The starting design is an antibody Fv that sits against UPF0235 protein PCC7424_0673 from Gloeothece citriformis, using loops from both its heavy and light chains.

Starting design: VH: EVQLVQSGAEVKKPGASVKVSCKASGYTFTDYYIHWVRQAPGQGLEWIGYISPDNGRTTYRRKFQGRVTMTADTSTSTVYMELSSLRSEDTAVYYCARLGDSEEDETSFAYWGQGTLVTVSS VL: DVQVTQSPSSLSASVGDRVTITCRSSQSVSDSDGKNFLSWYLHKPGKAPQLLIYEASKRASGVPDRFSGSGSGTDFTLTISSLQPEDFATYYCQQRWFLPFTFGQGTKVEIK

Target: MKIQVKVKPNAKHQKIEEAEDGSLIISLKSPPVEGKANQELIKLLAQKYRVTKSQISIQSGLSSRNKLIEILD

Computed backbone of the complex, before any changes:
Amino acid sequence: MKIQVKVKPNAKHQKIEEAEDGSLIISLKSPPVEGKANQELIKLLAQKYRVTKSQISIQSGLSSRNKLIEILD
Amino acid sequence: EVQLVQSGAEVKKPGASVKVSCKASGYTFTDYYIHWVRQAPGQGLEWIGYISPDNGRTTYRRKFQGRVTMTADTSTSTVYMELSSLRSEDTAVYYCARLGDSEEDETSFAYWGQGTLVTVSS
Amino acid sequence: DVQVTQSPSSLSASVGDRVTITCRSSQSVSDSDGKNFLSWYLHKPGKAPQLLIYEASKRASGVPDRFSGSGSGTDFTLTISSLQPEDFATYYCQQRWFLPFTFGQGTKVEIK
Repeated sequence: MKIQVKVKPNAKHQKIEEAEDGSLIISLKSPPVEGKANQELIKLLAQKYRVTKSQISIQSGLSSRNKLIEILD
Repeated sequence: EVQLVQSGAEVKKPGASVKVSCKASGYTFTDYYIHWVRQAPGQGLEWIGYISPDNGRTTYRRKFQGRVTMTADTSTSTVYMELSSLRSEDTAVYYCARLGDSEEDETSFAYWGQGTLVTVSS
Repeated sequence: DVQVTQSPSSLSASVGDRVTITCRSSQSVSDSDGKNFLSWYLHKPGKAPQLLIYEASKRASGVPDRFSGSGSGTDFTLTISSLQPEDFATYYCQQRWFLPFTFGQGTKVEIK
């Protein structure tokens, strides 16, 4: 399954919003330092979709706020 | 000053393994991924994968999956890349690299180790 | 994997010449906001690669202004406005939008 995600770092609160096109807008507390925001994102998506963190793969946008995420079987 | 210092050159026989170290200094080690890139003689640059030193998670290019292992030691601020089942085509200079500092958009390999020559020969 | 192809593979030029190198990716390497995840590196034998350009057109810290980058999407150009003796090297473009990250095959610039 592939999901478009837009990340908003440095937020006061974590939040997952679903846009009308099915993409997610995800607010993260972490700063935009490369590994921190991605780590928090993977954790949130694993929890949301009830999968392991290793099943969450960033397909594109490793260092971008606009990401394509794949959830592996 | 950000520095990445790698271990010295290695000579190995086919079928052996090699473990290259990359010691980081001048920044918070756990804040940035460490990427590995190699260059075989007469060839271009090839990305191998990366490790998150914060939690030890890795992503490897598919062709290296099953032969490469990256680890991090936060107590020494050192990343290791081990490549097993060596073949002659694994002869290359291996580099560790880190993305540049960014407040918003500095997102390319600005910091490189000096390189480690690994020679695989009979 | 996204293929990245450079042209030319090599060139010979004199000090003071304008040098142009092109880079084409098999897919767009832009995010939805139009930011281009394309970088240029200089590489000399026995030395680590040196970042020249990131985000297609932004010079890295300490890089002389004779180096410039342009382009978007799939087509990118590195220009050296007045080649200097220290610019004799191999140049690589790299996309880092898609995993795996991929480099062009390189362009060797030889001083005539």

Every structure here, and every gain, loss or tie, is computed rather than measured. Numbering is sequential along each chain, without an antibody scheme.

The heavy chain covers target V33 to Q39 and reaches target L62, while the light chain follows target Q59 to N66. Each round alters the template, the best design so far, and substitutions carry forward only where stated.

## Round 1

The substitutions are D to Y at heavy position 31 and L to K at light position 99. The aspartate touches target V33 and forms a salt bridge with K36; the leucine's backbone bonds to that of target Q59.

The pair is predicted to be harmless. The tyrosine makes backbone hydrogen bonds with target G35 and K36, and the lysine bonds to the target I58 backbone, perhaps offsetting what is lost.

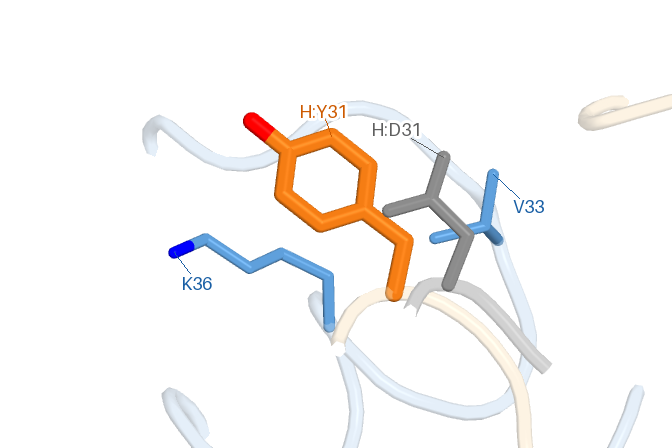
Heavy D31 (old, gray) becomes Y (new, orange) beside target V33 and K36 (blue). Throughout, dashed lines are the polar contacts of just the one model drawn; the text follows the consensus of the predictions, so the two can differ.

## Round 2

D to S at light position 31 replaces a residue that hydrogen-bonds to target S64 and rests against N66.

Predicted affinity is far lower, and the binder cannot be placed reliably. Serine may lack the reach or charge needed here.

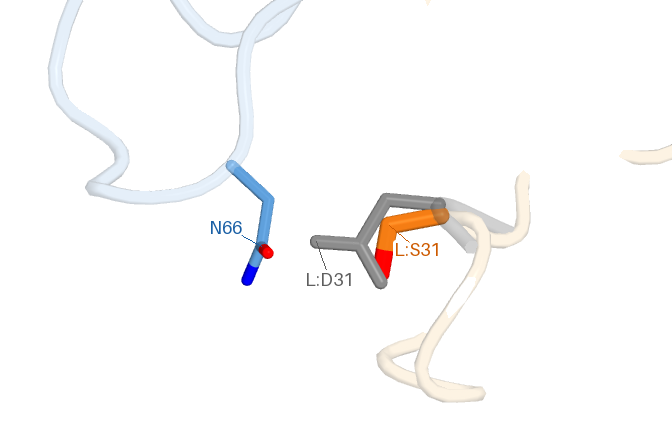
Light D31 to S near target N66, with the old binder overlaid on the new pose.

## Round 3

T to L at heavy position 30 accompanies F to L at light position 37. The threonine grazes target K36, and the phenylalanine lies against target S64.

This is predicted to be very damaging, leaving no dependable pose. Losing the aromatic ring is a plausible cause, though neither substitution is tested alone.

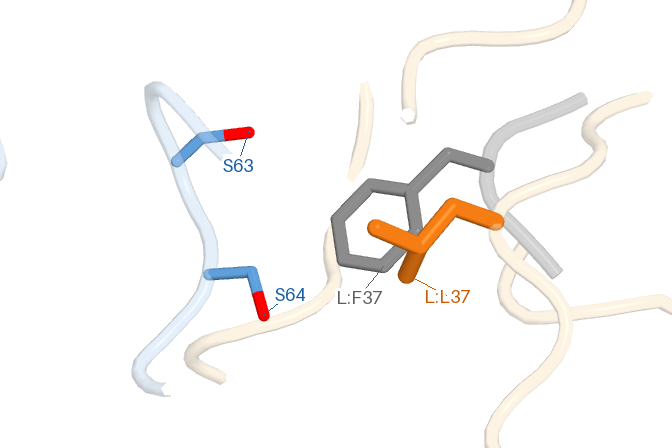
Light F37 to L, with target S63 and S64.

## Round 4

This round combines D to N at heavy position 31, S to L at light position 32 and F to T at light position 98. The old residues respectively contact target V33 and K36, hydrogen-bond to N66, and lean on S60.

The result is expected to be a much stronger binder and becomes the template. Light T98 hydrogen-bonds to target S60 and the Q59 backbone, light L32 meets target Q4 and N66, and heavy N31 keeps target V33 but gives up the salt bridge. A hydroxyl may suit the polar strand better than a phenyl ring, although the credit belongs to the combination.

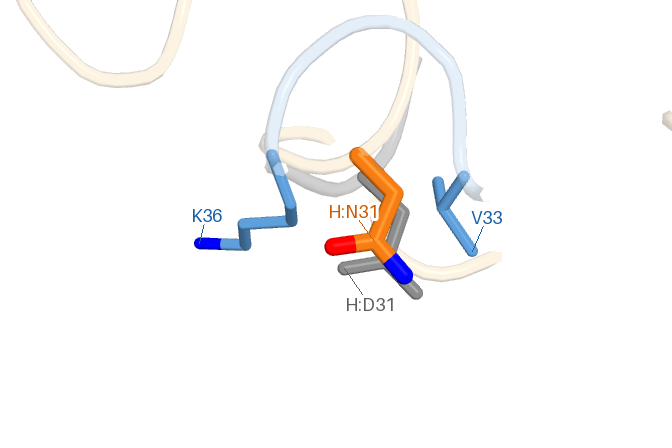
Heavy D31 to N, with target V33 and K36.

## Round 5

T to Q at heavy position 30 and D to L at heavy position 54 join L to Y at light position 99. The threonine brushes target K36, the aspartate bonds with target K36 and Q39, and the leucine holds target Q59 through its backbone.

Predicted affinity is about level. Heavy Q30 has no lasting contact, and heavy L54 rests on target Q39. Light Y99 preserves the backbone bonds, which probably depend little on the side chain.

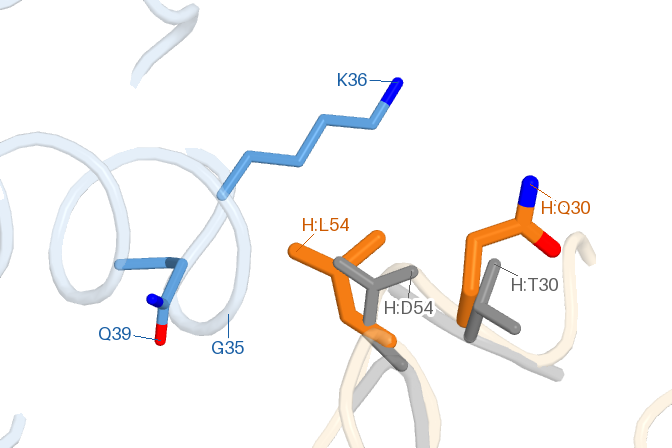
Heavy D54 to L and T30 to Q, with target G35, K36 and Q39.

## Round 6

L to A at heavy position 99 comes with W to R at light position 97. The leucine touches target E34; the tryptophan covers target S60 and G61 and pairs with the G61 backbone.

Together they are predicted to be severely harmful, and no trustworthy pose emerges. Either bulky residue may supply packing that its replacement cannot.

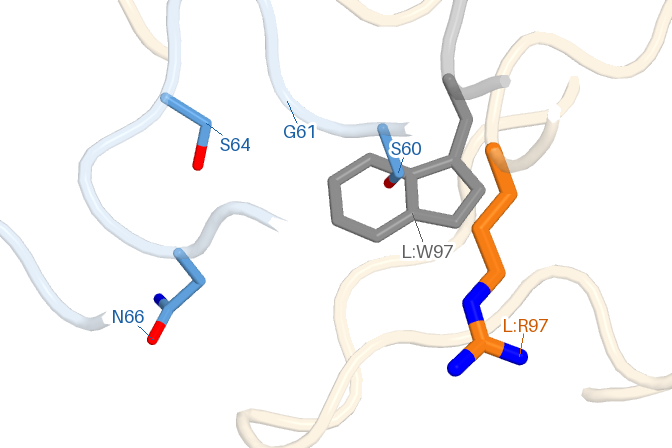
Light W97 to R, with target S60, G61, S64 and N66.

## Round 7

The heavy chain takes D to S at position 54 and R to L at position 57. The aspartate bonds with target K36 and Q39, while the arginine reaches target I42 and the I56 backbone.

The pair is predicted to be advantageous and enters the template. Serine keeps the hydrogen bond to target Q39, and leucine settles against target K53 and S54. That new packing may help, and the salt bridge appears dispensable.

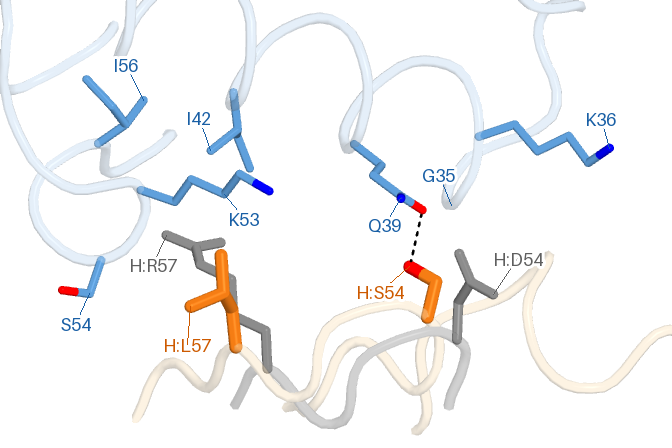
Heavy R57 to L and D54 to S, with target residues including Q39, I42, K53 and S54.

## Round 8

Next come T to A at heavy position 30, which skims target G35, and S to T at heavy position 54, which hydrogen-bonds to target Q39.

These are predicted to be tolerated, without gain. Both contacts survive, which may explain the tie despite shifts elsewhere.

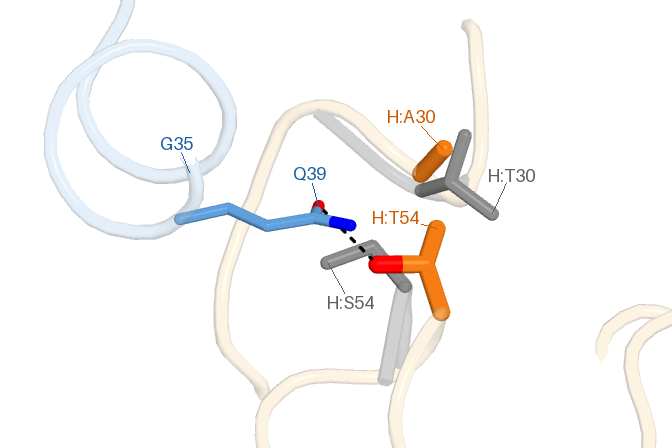
Heavy S54 to T and T30 to A, with target G35 and Q39.

## Round 9

S to T at light position 30 alters a residue with no persistent target contact.

Predicted affinity barely moves. Threonine also stays clear of the target, likely making its extra methyl unimportant, although light D33 gains a salt bridge to target K6.

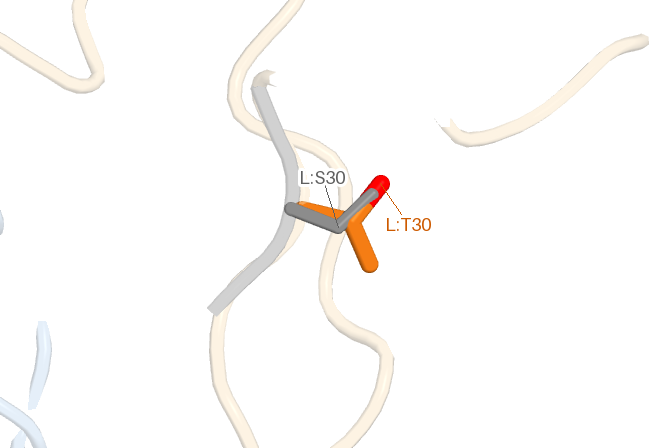
Light S30 to T, with no target residue near enough to draw.

## Round 10

L to A at light position 32 trims a side chain resting on target N66.

The substitution is predicted to be harmless. Alanine still reaches that residue, suggesting that leucine's bulk is not what sustains the gain from round 4.

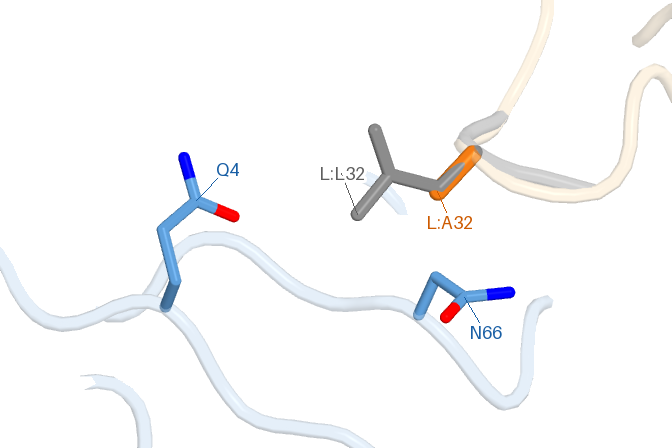
Light L32 to A, with target Q4 and N66.

## Round 11

N to D at heavy position 31 restores the starting residue. The asparagine touches target V33 and K36 and bonds to the G35 backbone.

Expected binding is essentially unchanged. Aspartate keeps those contacts and recovers the salt bridge to target K36, which seems worth little, perhaps because water competes for both charges. With round 10, this points toward light T98 as the likeliest contributor in round 4.

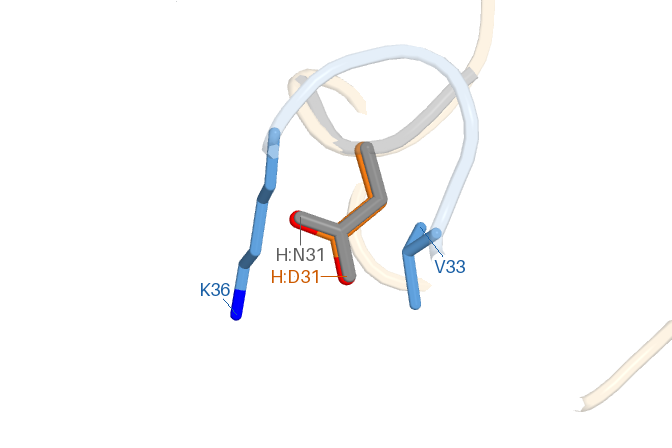
Heavy N31 to D, with target V33 and K36.

## Round 12

E to Q at heavy position 104 joins D to H at light position 33 and T to Y at light position 98. The glutamate forms a salt bridge with target R65, the aspartate bonds to target N66, and the threonine to target Q59 and S60.

A far weaker binder is expected, and its placement is uncertain. Tyrosine might crowd the strand, but losing either acid could also be responsible.

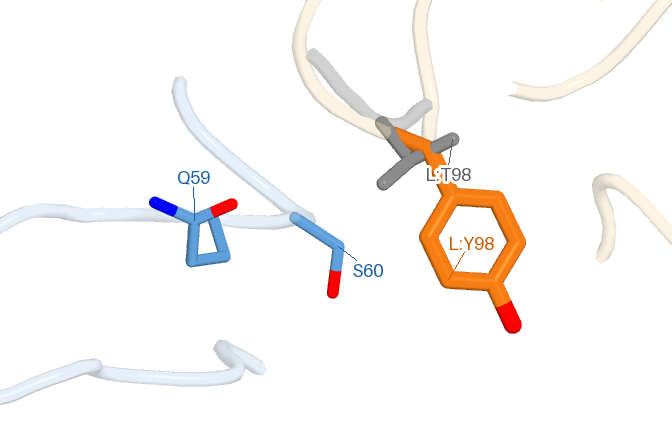
Light T98 to Y, with target Q59 and S60.

## Round 13

The substitutions are Y to I at heavy position 32, Y to M at heavy position 50 and D to N at light position 31. The tyrosines lie against target V33 and L62 respectively, and the aspartate bonds to target S64.

Predicted affinity is much lower, with no reliable pose to inspect. As in round 2, the light D31 carboxylate may matter, though the lost rings confound that reading.

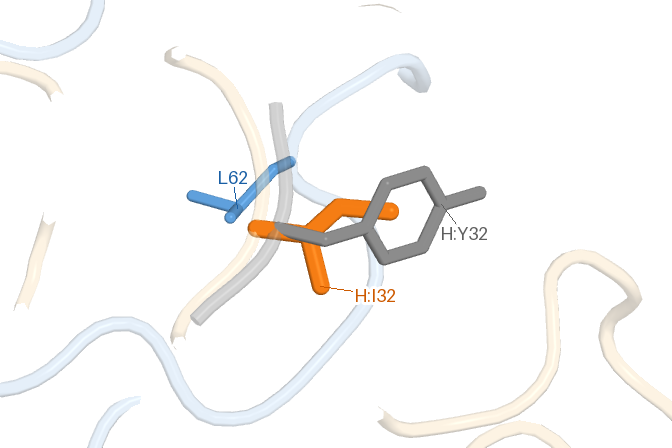
Heavy Y32 to I, with target L62 and the old binder overlaid on the new pose.

## Round 14

E to Y at heavy position 103 replaces a residue that touches target P32.

This is predicted to be slightly helpful and joins the template. Tyrosine nestles among target V7, P9, P32, A37, S63 and K67, hydrogen-bonding to N38 and K67. A ring with a polar tip seems to suit this mixed surface, though the benefit is smaller than the contacts suggest.

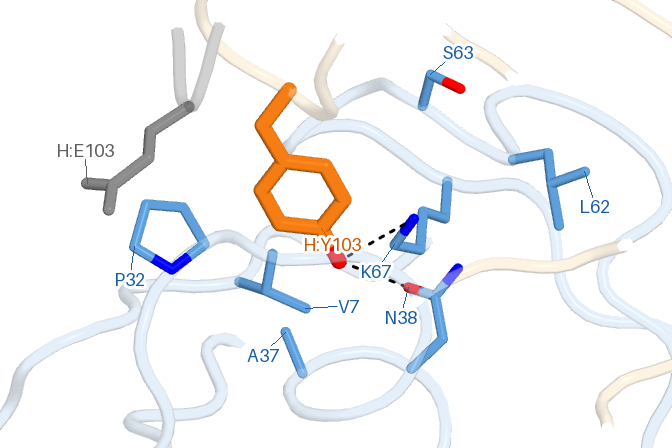
Heavy E103 to Y among target residues including V7, P32, N38 and K67, with the old binder overlaid on the new pose.

## Round 15

R to S at light position 96 shortens a residue that hydrogen-bonds to target S63.

The change is predicted to be tolerated, without benefit. Serine makes no lasting contact, so the arginine's bond probably contributes little.

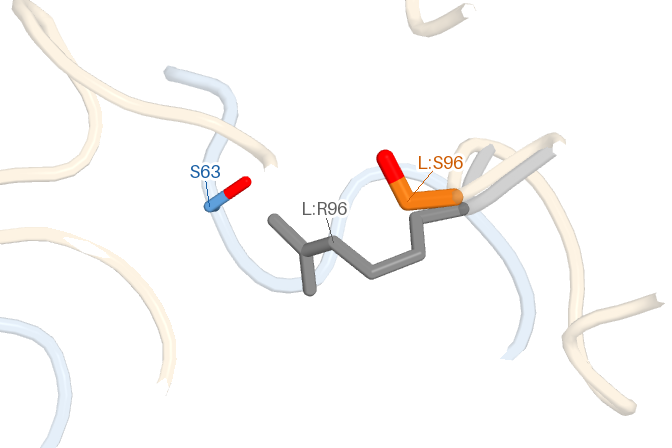
Light R96 to S, with target S63.

## Round 16

The heavy chain receives S to Y at position 54 and Y to D at position 103. The serine bonds to target Q39, and the outgoing tyrosine occupies the patch around target P32 and K67.

The pair is predicted to be harmful. Heavy Y54 leans on target Q39 without the hydrogen bond, while heavy D103 loses hold of the target. The vacated patch is a likely cause, though position 54 may contribute.

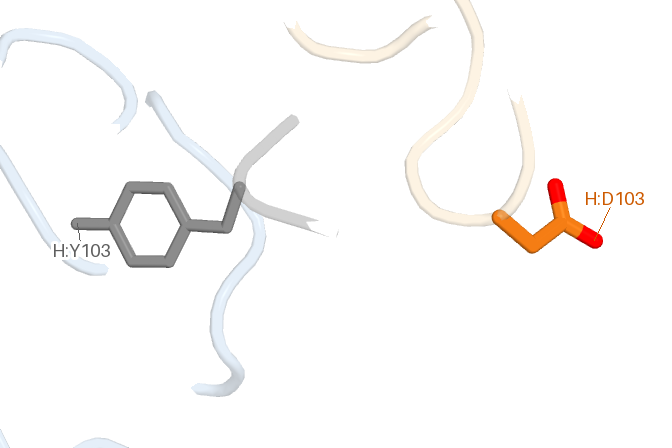
Heavy Y103 to D, with the old binder overlaid on the new pose and no target residue near enough to draw.

## Round 17

Y to N at heavy position 103 accompanies F to S at light position 37. The tyrosine fills the same patch, and the phenylalanine covers target S63 and S64.

This variant is expected to be a weaker binder. Neither new residue keeps a stable contact, suggesting that small polar groups cannot replace the ring at one or both sites.

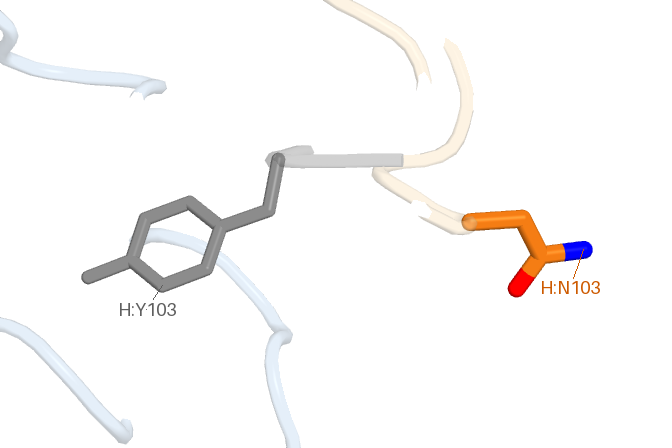
Heavy Y103 to N, with the old binder overlaid on the new pose and no target residue in drawing range.

## The final design and what the target favors

The best design is the template from round 14, with predicted affinity far higher than at the start. It carries heavy N31, S54, L57 and Y103, and light L32 and T98.

Final design: VH: EVQLVQSGAEVKKPGASVKVSCKASGYTFTNYYIHWVRQAPGQGLEWIGYISPSNGLTTYRRKFQGRVTMTADTSTSTVYMELSSLRSEDTAVYYCARLGDSYEDETSFAYWGQGTLVTVSS VL: DVQVTQSPSSLSASVGDRVTITCRSSQSVSDLDGKNFLSWYLHKPGKAPQLLIYEASKRASGVPDRFSGSGSGTDFTLTISSLQPEDFATYYCQQRWTLPFTFGQGTKVEIK

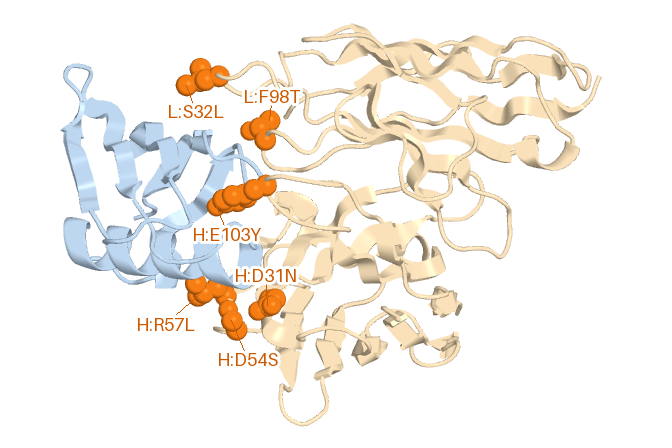
The final complex, with the target pale blue, the binder pale orange and substituted side chains as orange spheres.

Along target Q59 to N66, the predictions favor backbone pairing through light positions 97 and 99, with a small hydroxyl-bearing threonine between them and aspartate at light 31. They also favor tyrosine at heavy 103 for the patch around target P32 and K67, and serine or threonine at heavy 54 facing target Q39, together with leucine at heavy 57.

Packing by light F37 and W97 and heavy Y32, Y50 and L99 looks worth preserving, as do the acids at light 33 and heavy 104, although that evidence comes from combined substitutions. Heavy 30 and 31 and light 30, 32, 96 and 99 each accept some variation, and salt bridges to target K36 bring no evident predicted gain. Above all, the predictions argue against replacing light D31, putting a small polar residue at heavy 103, or stripping aromatic rings from beside target S60 to S64.